The starting design was an antibody Fv that sat against holo-[acyl-carrier-protein] synthase from Pseudomonadota, covering a helical surface and a nearby loop mainly with its light chain and CDR-H3. All structures and outcomes described here were computed, and none has been checked by experiment.

The target sequence was: MTILGIGTDIVEIARLAATLQRHPKRFPERILHPNELERFASQANPIAWLAKRFATKEALAKALGTGIGKEVRLQEIETTHDPRGKPLLQLHGVTLTTATAMGVTSCQLSVADERTHALAFVILVGI

The starting Fv was: VH: QVQLVQSGAEVKKPGASVKVSCKAFGYRFTDGRLHWVRQAPGQGLEWVGWIAVEEGGTNYAQKFQGRVTMTRDTSISTAYMELSRLRSDDTAVYYCARLPDLLDDNAIWGQGTMVTVSS VL: DIQMTQSPSSVSASVGDRVTIACRASESGSDYLNWYQQRPGKAPQLLIYALDFLASGVPSRFSGSGSGTDFTLTINSLQPEDFATYYCQQTYGKTLTFGGGTKLEIK

Here is the predicted structure of the unmutated complex.
Amino acid sequence: MTILGIGTDIVEIARLAATLQRHPKRFPERILHPNELERFASQANPIAWLAKRFATKEALAKALGTGIGKEVRLQEIETTHDPRGKPLLQLHGVTLTTATAMGVTSCQLSVADERTHALAFVILVGI
Amino acid sequence: QVQLVQSGAEVKKPGASVKVSCKAFGYRFTDGRLHWVRQAPGQGLEWVGWIAVEEGGTNYAQKFQGRVTMTRDTSISTAYMELSRLRSDDTAVYYCARLPDLLDDNAIWGQGTMVTVSS
Amino acid sequence: DIQMTQSPSSVSASVGDRVTIACRASESGSDYLNWYQQRPGKAPQLLIYALDFLASGVPSRFSGSGSGTDFTLTINSLQPEDFATYYCQQTYGKTLTFGGGTKLEIK
Repeated sequence: MTILGIGTDIVEIARLAATLQRHPKRFPERILHPNELERFASQANPIAWLAKRFATKEALAKALGTGIGKEVRLQEIETTHDPRGKPLLQLHGVTLTTATAMGVTSCQLSVADERTHALAFVILVGI
Repeated sequence: QVQLVQSGAEVKKPGASVKVSCKAFGYRFTDGRLHWVRQAPGQGLEWVGWIAVEEGGTNYAQKFQGRVTMTRDTSISTAYMELSRLRSDDTAVYYCARLPDLLDDNAIWGQGTMVTVSS
Repeated sequence: DIQMTQSPSSVSASVGDRVTIACRASESGSDYLNWYQQRPGKAPQLLIYALDFLASGVPSRFSGSGSGTDFTLTINSLQPEDFATYYCQQTYGKTLTFGGGTKLEIK
């Protein structure tokens, strides 16, 4: 078992809130996977929820070392949950292809938030 | 206020090197990337490269690979771009800039540094 | 590297006109397409970021759109202060490319 990459990201919730206020429809559409966008509509605390998703996507891109663009796309990085609510990371499309080509077999995810910030930490694991 | 202040104009001969400085004020210098962009007289904008200010990692446009070196000194909030083996078509205004990302529409450009290469 | 082709290279228009400027990428890339305005002798200023997000302080007569390889900047009801040169810029992972520019002239 080999660690192929790590990434962390810290997002100031106020910055995300300000962006969401300016672009309340387009901003979630631009960053969320369709499944996440569906869940976003029902969140009791949508700002913190979205901040954790954004931090996760950025942390994954950092772990891959490519940046967001041709090889890694924000909407293809999905946070899901197991039956007990533990966050899981699922990759799609071109982003999955990129990770697979690097030798990634699993992605480990931890997320946290406080009053002012959200944090995500990603470890890319291979054989 | 938030600003990027660059060193003054330079006149160089072909074959020489130039080093342009860019000092940041009013924001956390180590956050994100600092880009260098040039503009020849009467021409468009051309990306030269960026430096990730915290880590020091760089990425250069293919055209400049092997001739450009970007560095920074975080203790004085200053970035540098050095271009070597100058030729007349390197004559341009050189800008340092912070470019926007999805959460930050605060694009900041330096005032530009004219570099003239003539014999 | 990715090529960005901007058209037209120049356009003449009158105050009140609707103007559209096109930008085409040589291959599909990120959603991080930006538009800048540059007045003579000045550094560029951000108008639109991330395809269609209006930058703070920019009038709502400016809008961006597009997908894939084809992008547009639209100015509705042109004003005297809008006569400038406009550049598109796209990010592809770790590299960036600017379009060649479009000069907007009063006529």

Numbering runs sequentially along each chain and follows no antibody scheme. In CDR-H3, heavy-chain L102 and L103 lay against target F27 and F54, while heavy-chain D101 paired with target R15. Light-chain F53 rested among target H23, R26, F27 and R30, with light-chain D31 and D52 supplying salt bridges to that patch. At the target loop, light-chain S30 and Y32 met G69 and I68, respectively, and light-chain E27 paired with K70.

The first mutant was light-chain G93D, in CDR-L3, where the glycine had only grazed target T66. The swap was predicted to improve binding and entered the parent sequence. The aspartate itself hardly reached target K70, but neighbouring light-chain Y92 gained a backbone-to-backbone hydrogen bond with that lysine, while some contacts with target R15, T19 and G69 were lost. The benefit may have been indirect, with a less flexible residue settling the loop.

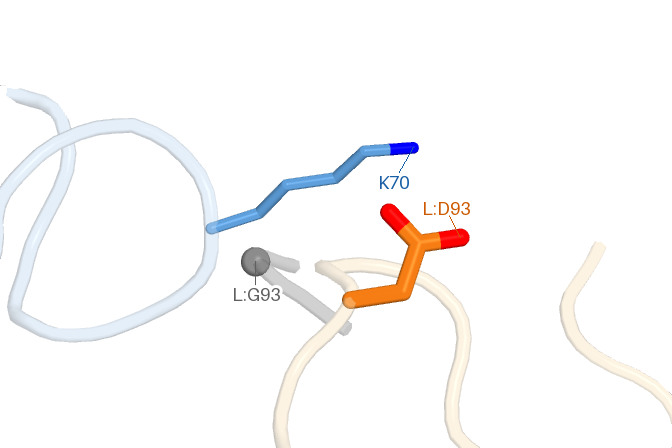
Light-chain G93D near target K70, with the old binder laid onto the new pose, the old side chain gray, the new one orange and the target blue. These views use one predicted model apiece and draw its polar contacts as dashes; only those that persist from model to model count as bonds in the text.

Light-chain F53V replaced the CDR-L2 ring that lay against target H23, R26 and F27. The modelled interaction became much weaker. Valine kept only H23, and a new contact between heavy-chain L102 and target L74 did not compensate. A short, branched side chain probably could not span this helical patch.

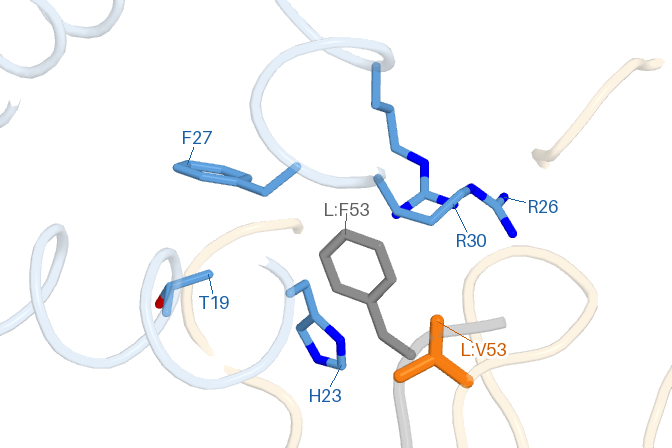
Light-chain F53V with target T19, H23, R26, F27 and R30.

In CDR-L1, light-chain D31Y removed an aspartate that formed salt bridges with target R26 and R30 and leaned on the latter. The prediction hardly moved, and the parent sequence was retained. Tyrosine found no stable partner, while light-chain Y32 gave up target I68 and gained a hydrogen bond to the backbone of target R30. That rearrangement may have offset the lost charge pairing.

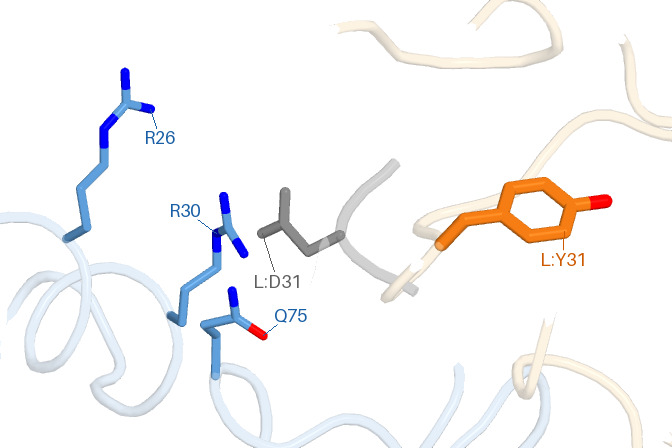
Light-chain D31Y beside target R26, R30 and Q75.

Light-chain F53S put a small polar residue where phenylalanine had covered target H23, R26 and F27. This mutant came out behind in the prediction. Serine merely brushed H23, so lost packing was the likely cause, although the contacts did not explain why it cost less than valine.

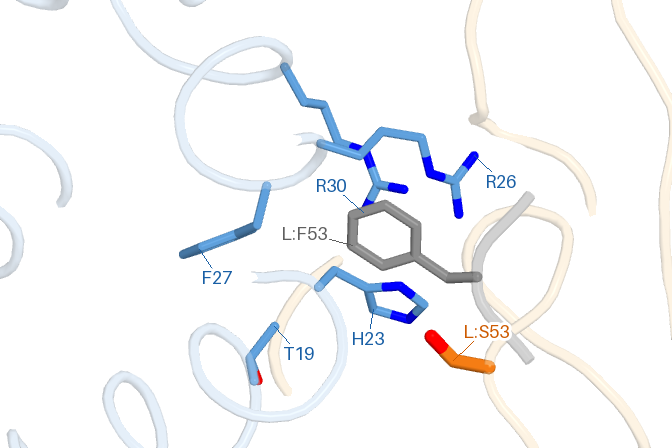
Light-chain F53S among target T19, H23, R26, F27 and R30.

Light-chain L51A trimmed a CDR-L2 leucine that had only glancing contact with target R26 and R30. The swap was predicted to be harmless but offered no gain and was not kept. Alanine still just reached R30, suggesting that the extra carbons of leucine had contributed little to the interface.

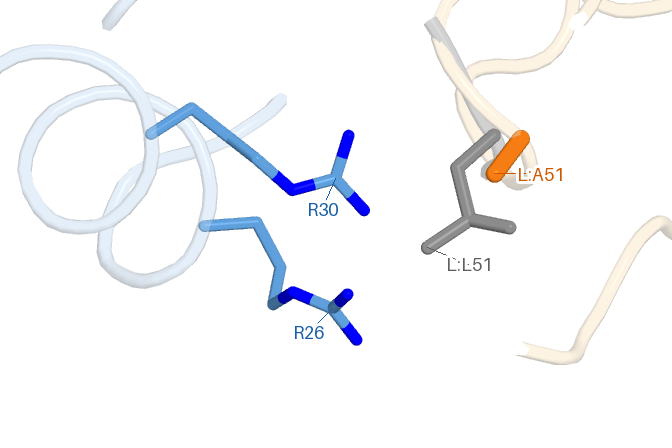
Light-chain L51A near target R26 and R30.

Heavy-chain L103S changed a CDR-H3 leucine nestled against target T19, F27 and F54. Predicted binding stayed about level, and the parent sequence kept leucine. Serine held on to F54 alone, while heavy-chain D104 came to rest against target R15. Either that contact made up the difference or the leucine mattered less than its hydrophobic surroundings suggested.

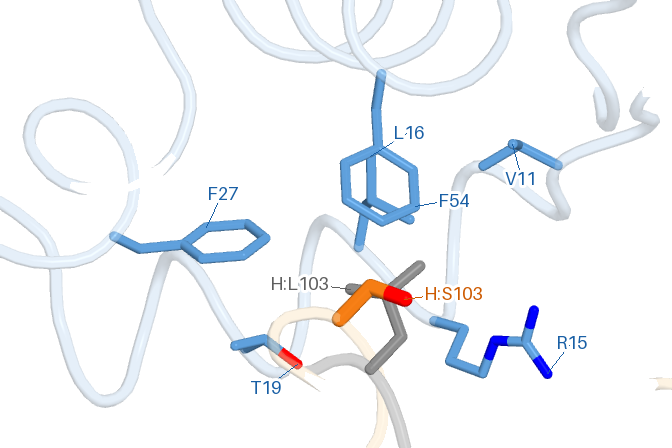
Heavy-chain L103S with target V11, R15, L16, T19, F27 and F54.

Light-chain Y92R replaced a CDR-L3 tyrosine that lay along target G69, K70 and R73, hydrogen bonding to R73 and, through its backbone, to K70. The swap was expected to hurt binding. Arginine lost those contacts and placed a positive charge close to K70. Lost packing and repulsion probably outweighed the restored salt bridge from heavy-chain D101 to target R15 and a new hydrogen bond from light-chain Y49 to target H23.

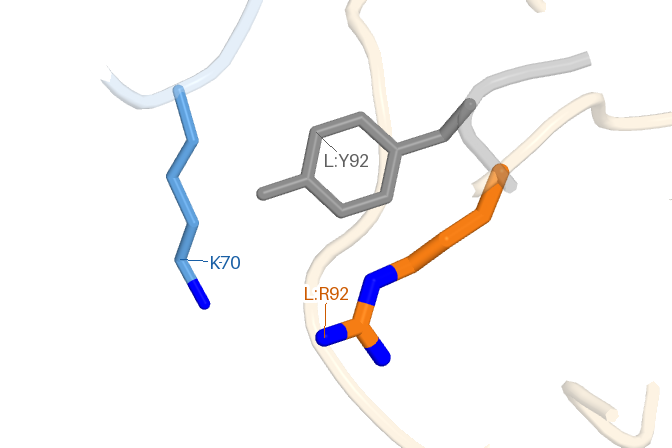
Light-chain Y92R near target K70, with the old binder superimposed on the new pose.

Light-chain D31E added a methylene to the acid that paired with target R26 and R30. The modelled interaction grew stronger, and E31 joined D93 in the light chain of the parent sequence. Glutamate preserved both salt bridges and the packing against R30, and added a backbone hydrogen bond with that arginine. The extra reach plausibly let the same charge meet its partners in a more comfortable geometry.

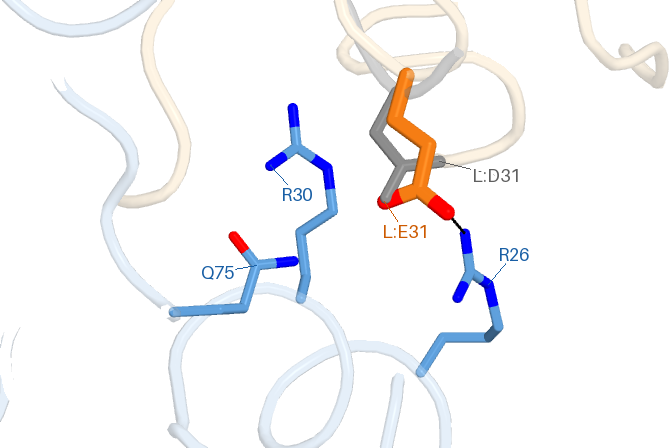
Light-chain D31E alongside target R26, R30 and Q75.

Light-chain A50Y introduced a large ring in CDR-L2, where alanine had scarcely touched target R30. The mutant drew level in the prediction and was set aside. Tyrosine made a backbone hydrogen bond with R30, and light-chain D52 gained a salt bridge to it, but light-chain E31 lost its own backbone bond there and its bridge to target R26. The contacts seemed simply to have been redistributed.

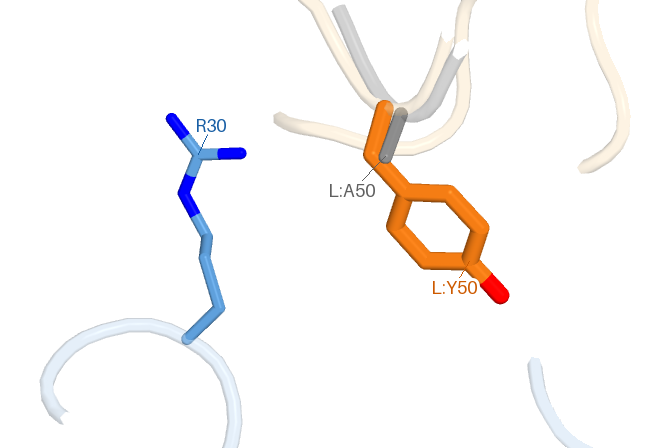
Light-chain A50Y next to target R30.

Light-chain Y92Q put a neutral amide in place of the tyrosine spanning target G69, K70 and R73. It was predicted to impair binding. Glutamine retained packing against K70 but neither hydrogen bond, and contacts elsewhere shifted in both directions. Since an uncharged replacement also fell behind, repulsion was unlikely to be the whole story for arginine; the tyrosine itself appeared to matter.

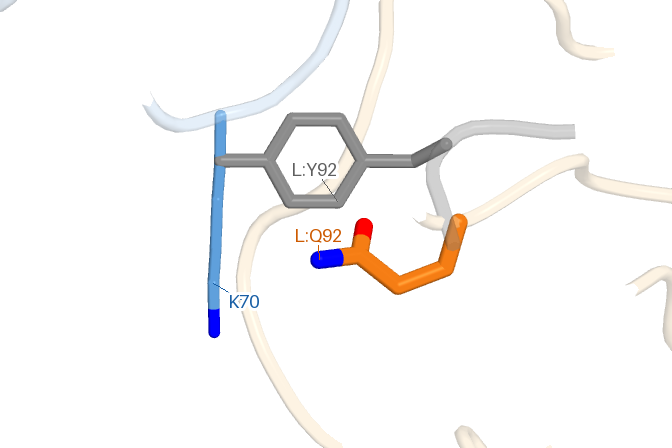
Light-chain Y92Q beside target K70, with the old binder overlaid on the new pose.

Light-chain F53V was then made in the parent sequence carrying light-chain E31, where the ring contacted target H23, R26, F27 and R30. It came out far behind in the prediction. Valine again reached only H23, and a backbone hydrogen bond with target R30 passed from light-chain E31 to A50. The longer acid nearby had apparently not reduced the need to fill this site.

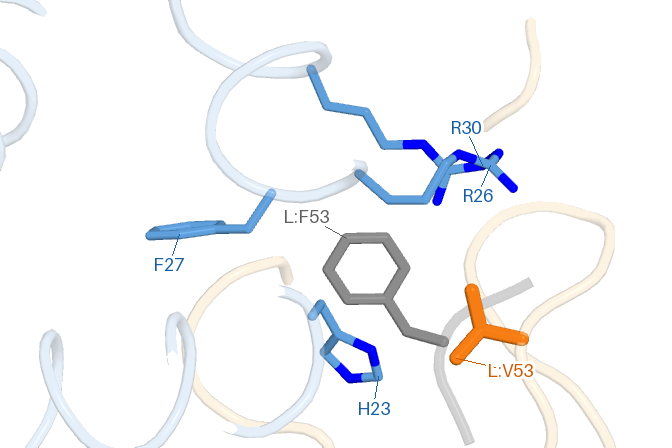
Light-chain F53V with target H23, R26, F27 and R30.

Light-chain L54I altered the branching of a CDR-L2 residue that made a backbone hydrogen bond with target R22. The modelled interaction was essentially unchanged, so leucine stayed. Isoleucine made the same bond, consistent with a contact that depended little on side-chain shape.

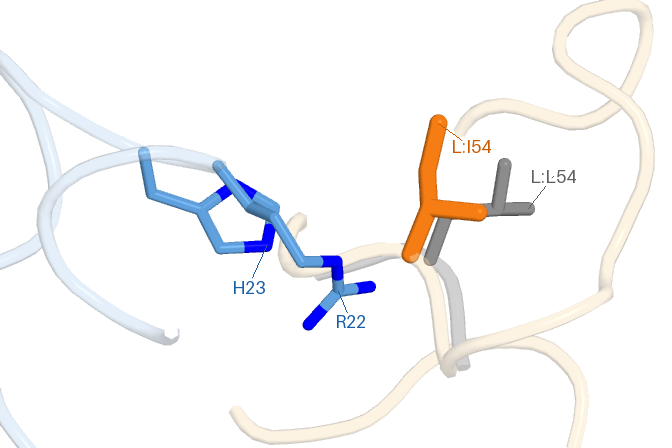
Light-chain L54I near target R22 and H23.

Light-chain E31R reversed the charge of the residue bridging target R26 and R30. The swap was predicted to be harmful. Arginine still lay against R30, but now as a like charge and without either salt bridge. Because neutral tyrosine had been tolerated here in an earlier parent sequence, repulsion was a more likely explanation than the missing acid alone.

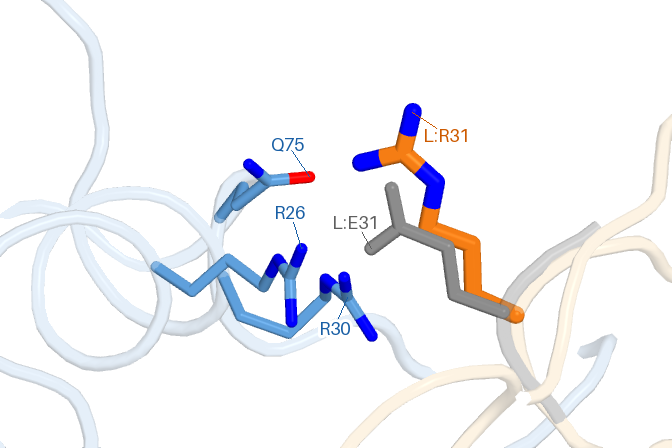
Light-chain E31R with target R26, R30 and Q75.

Light-chain D52Y exchanged the CDR-L2 aspartate paired with target R26 for an aromatic residue. Predicted binding weakened. Tyrosine settled against R26 but could not replace the salt bridge, and light-chain E31 lost its bridge to the same arginine. Packing was apparently a poor substitute when R26 lost both acidic partners.

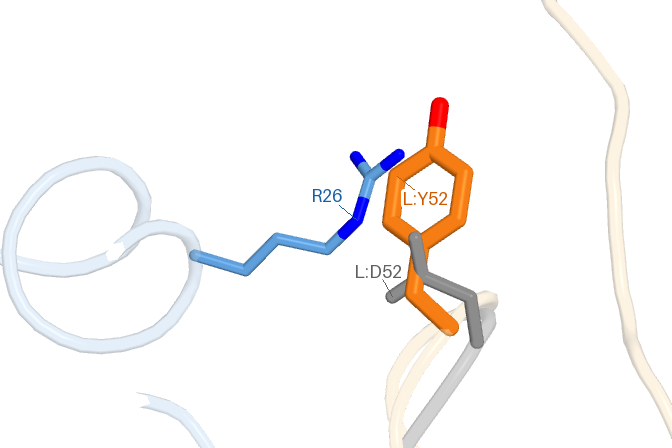
Light-chain D52Y beside target R26.

Light-chain E27W placed an indole in CDR-L1 where glutamate had formed a salt bridge with target K70. This was expected to hurt binding severely. Tryptophan rested on the lysine without balancing its charge. Light-chain E31 also lost its bridges to target R26 and R30, and light-chain Y32 left target G69. Despite a few new polar contacts elsewhere, the large penalty probably reflected disruption at both the loop and the helical patch.

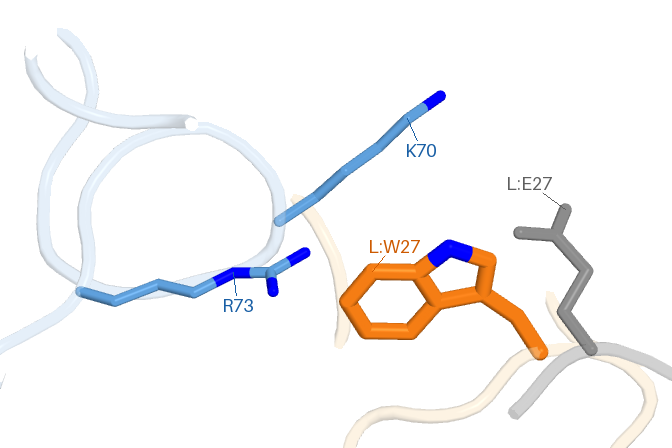
Light-chain E27W near target K70 and R73.

Light-chain F53M substituted a flexible thioether for the ring lying against target H23, R26, F27 and R30. The mutant came out ahead in the prediction and became the parent sequence. Methionine kept H23, R26 and F27, as neither valine nor serine had. Around it, light-chain E31, A50 and D52 gained contacts with target Q75, R30 and R26, respectively, although E31 lost its R26 bridge and R30 backbone bond, and heavy-chain L102 left target F54. A long, pliable hydrophobic residue may have filled the site while letting its neighbours adjust.

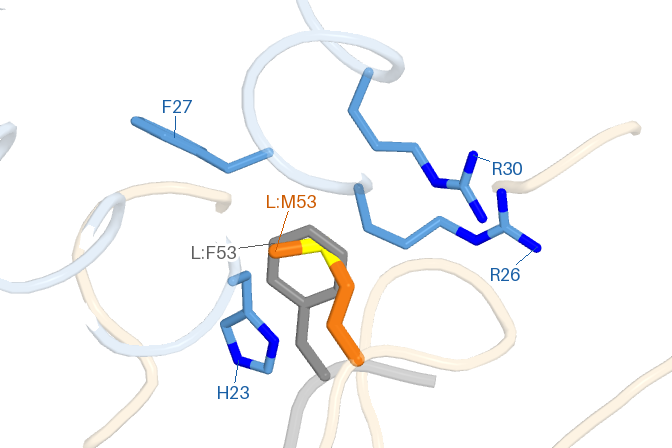
Light-chain F53M among target H23, R26, F27 and R30.

Light-chain Y32F removed the hydroxyl from a CDR-L1 ring resting on target I68 and G69. The swap was predicted to be neutral and was not carried forward. Phenylalanine kept both contacts and added target R73, while heavy-chain L102 picked up target F27. The hydroxyl therefore seemed dispensable.

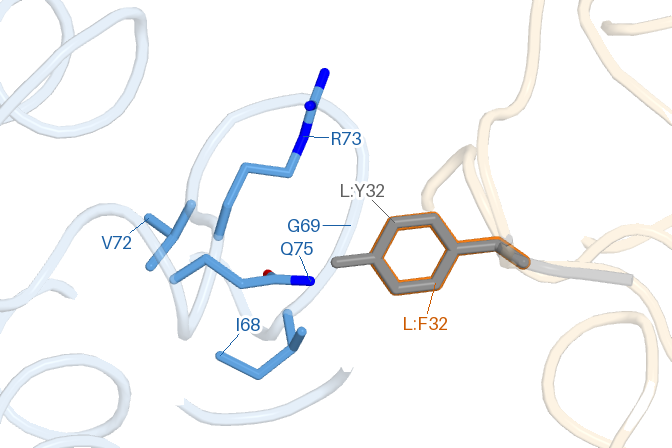
Light-chain Y32F with target I68, G69, V72, R73 and Q75.

The best design overall was light-chain D31E+F53M+G93D with the heavy chain unchanged. It came out far ahead of the start in the prediction, and its interface was modelled with confidence.

Its sequence was: VH: QVQLVQSGAEVKKPGASVKVSCKAFGYRFTDGRLHWVRQAPGQGLEWVGWIAVEEGGTNYAQKFQGRVTMTRDTSISTAYMELSRLRSDDTAVYYCARLPDLLDDNAIWGQGTMVTVSS VL: DIQMTQSPSSVSASVGDRVTIACRASESGSEYLNWYQQRPGKAPQLLIYALDMLASGVPSRFSGSGSGTDFTLTINSLQPEDFATYYCQQTYDKTLTFGGGTKLEIK

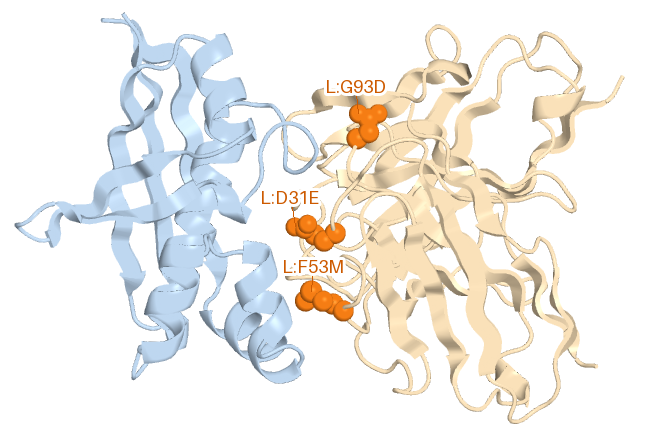
The whole final complex, with the target pale blue, the binder pale orange and the side chains that differ from the start as orange spheres.

The predictions favored a binder that met this basic surface with acids and well-placed packing, chiefly from the light chain. On the helical patch, they preferred a long hydrophobic residue at light-chain 53 to span target H23, R26 and F27, with methionine ahead of phenylalanine, flanked by light-chain E31 and D52 near target R26 and R30. At the target loop, they favored light-chain E27 paired with K70, light-chain Y92 lying along G69 and K70 and bonding to R73, and aspartate over glycine at light-chain 93. Either aromatic residue tried served at light-chain 32, and light-chain 50, 51 and 54 and heavy-chain 103 each tolerated the one swap made there. The light-chain changes to avoid, by these predictions, were short side chains at 53, arginine at 31 or 92, loss of the tyrosine at 92, and bulky aromatics in place of the acids at 27 and 52.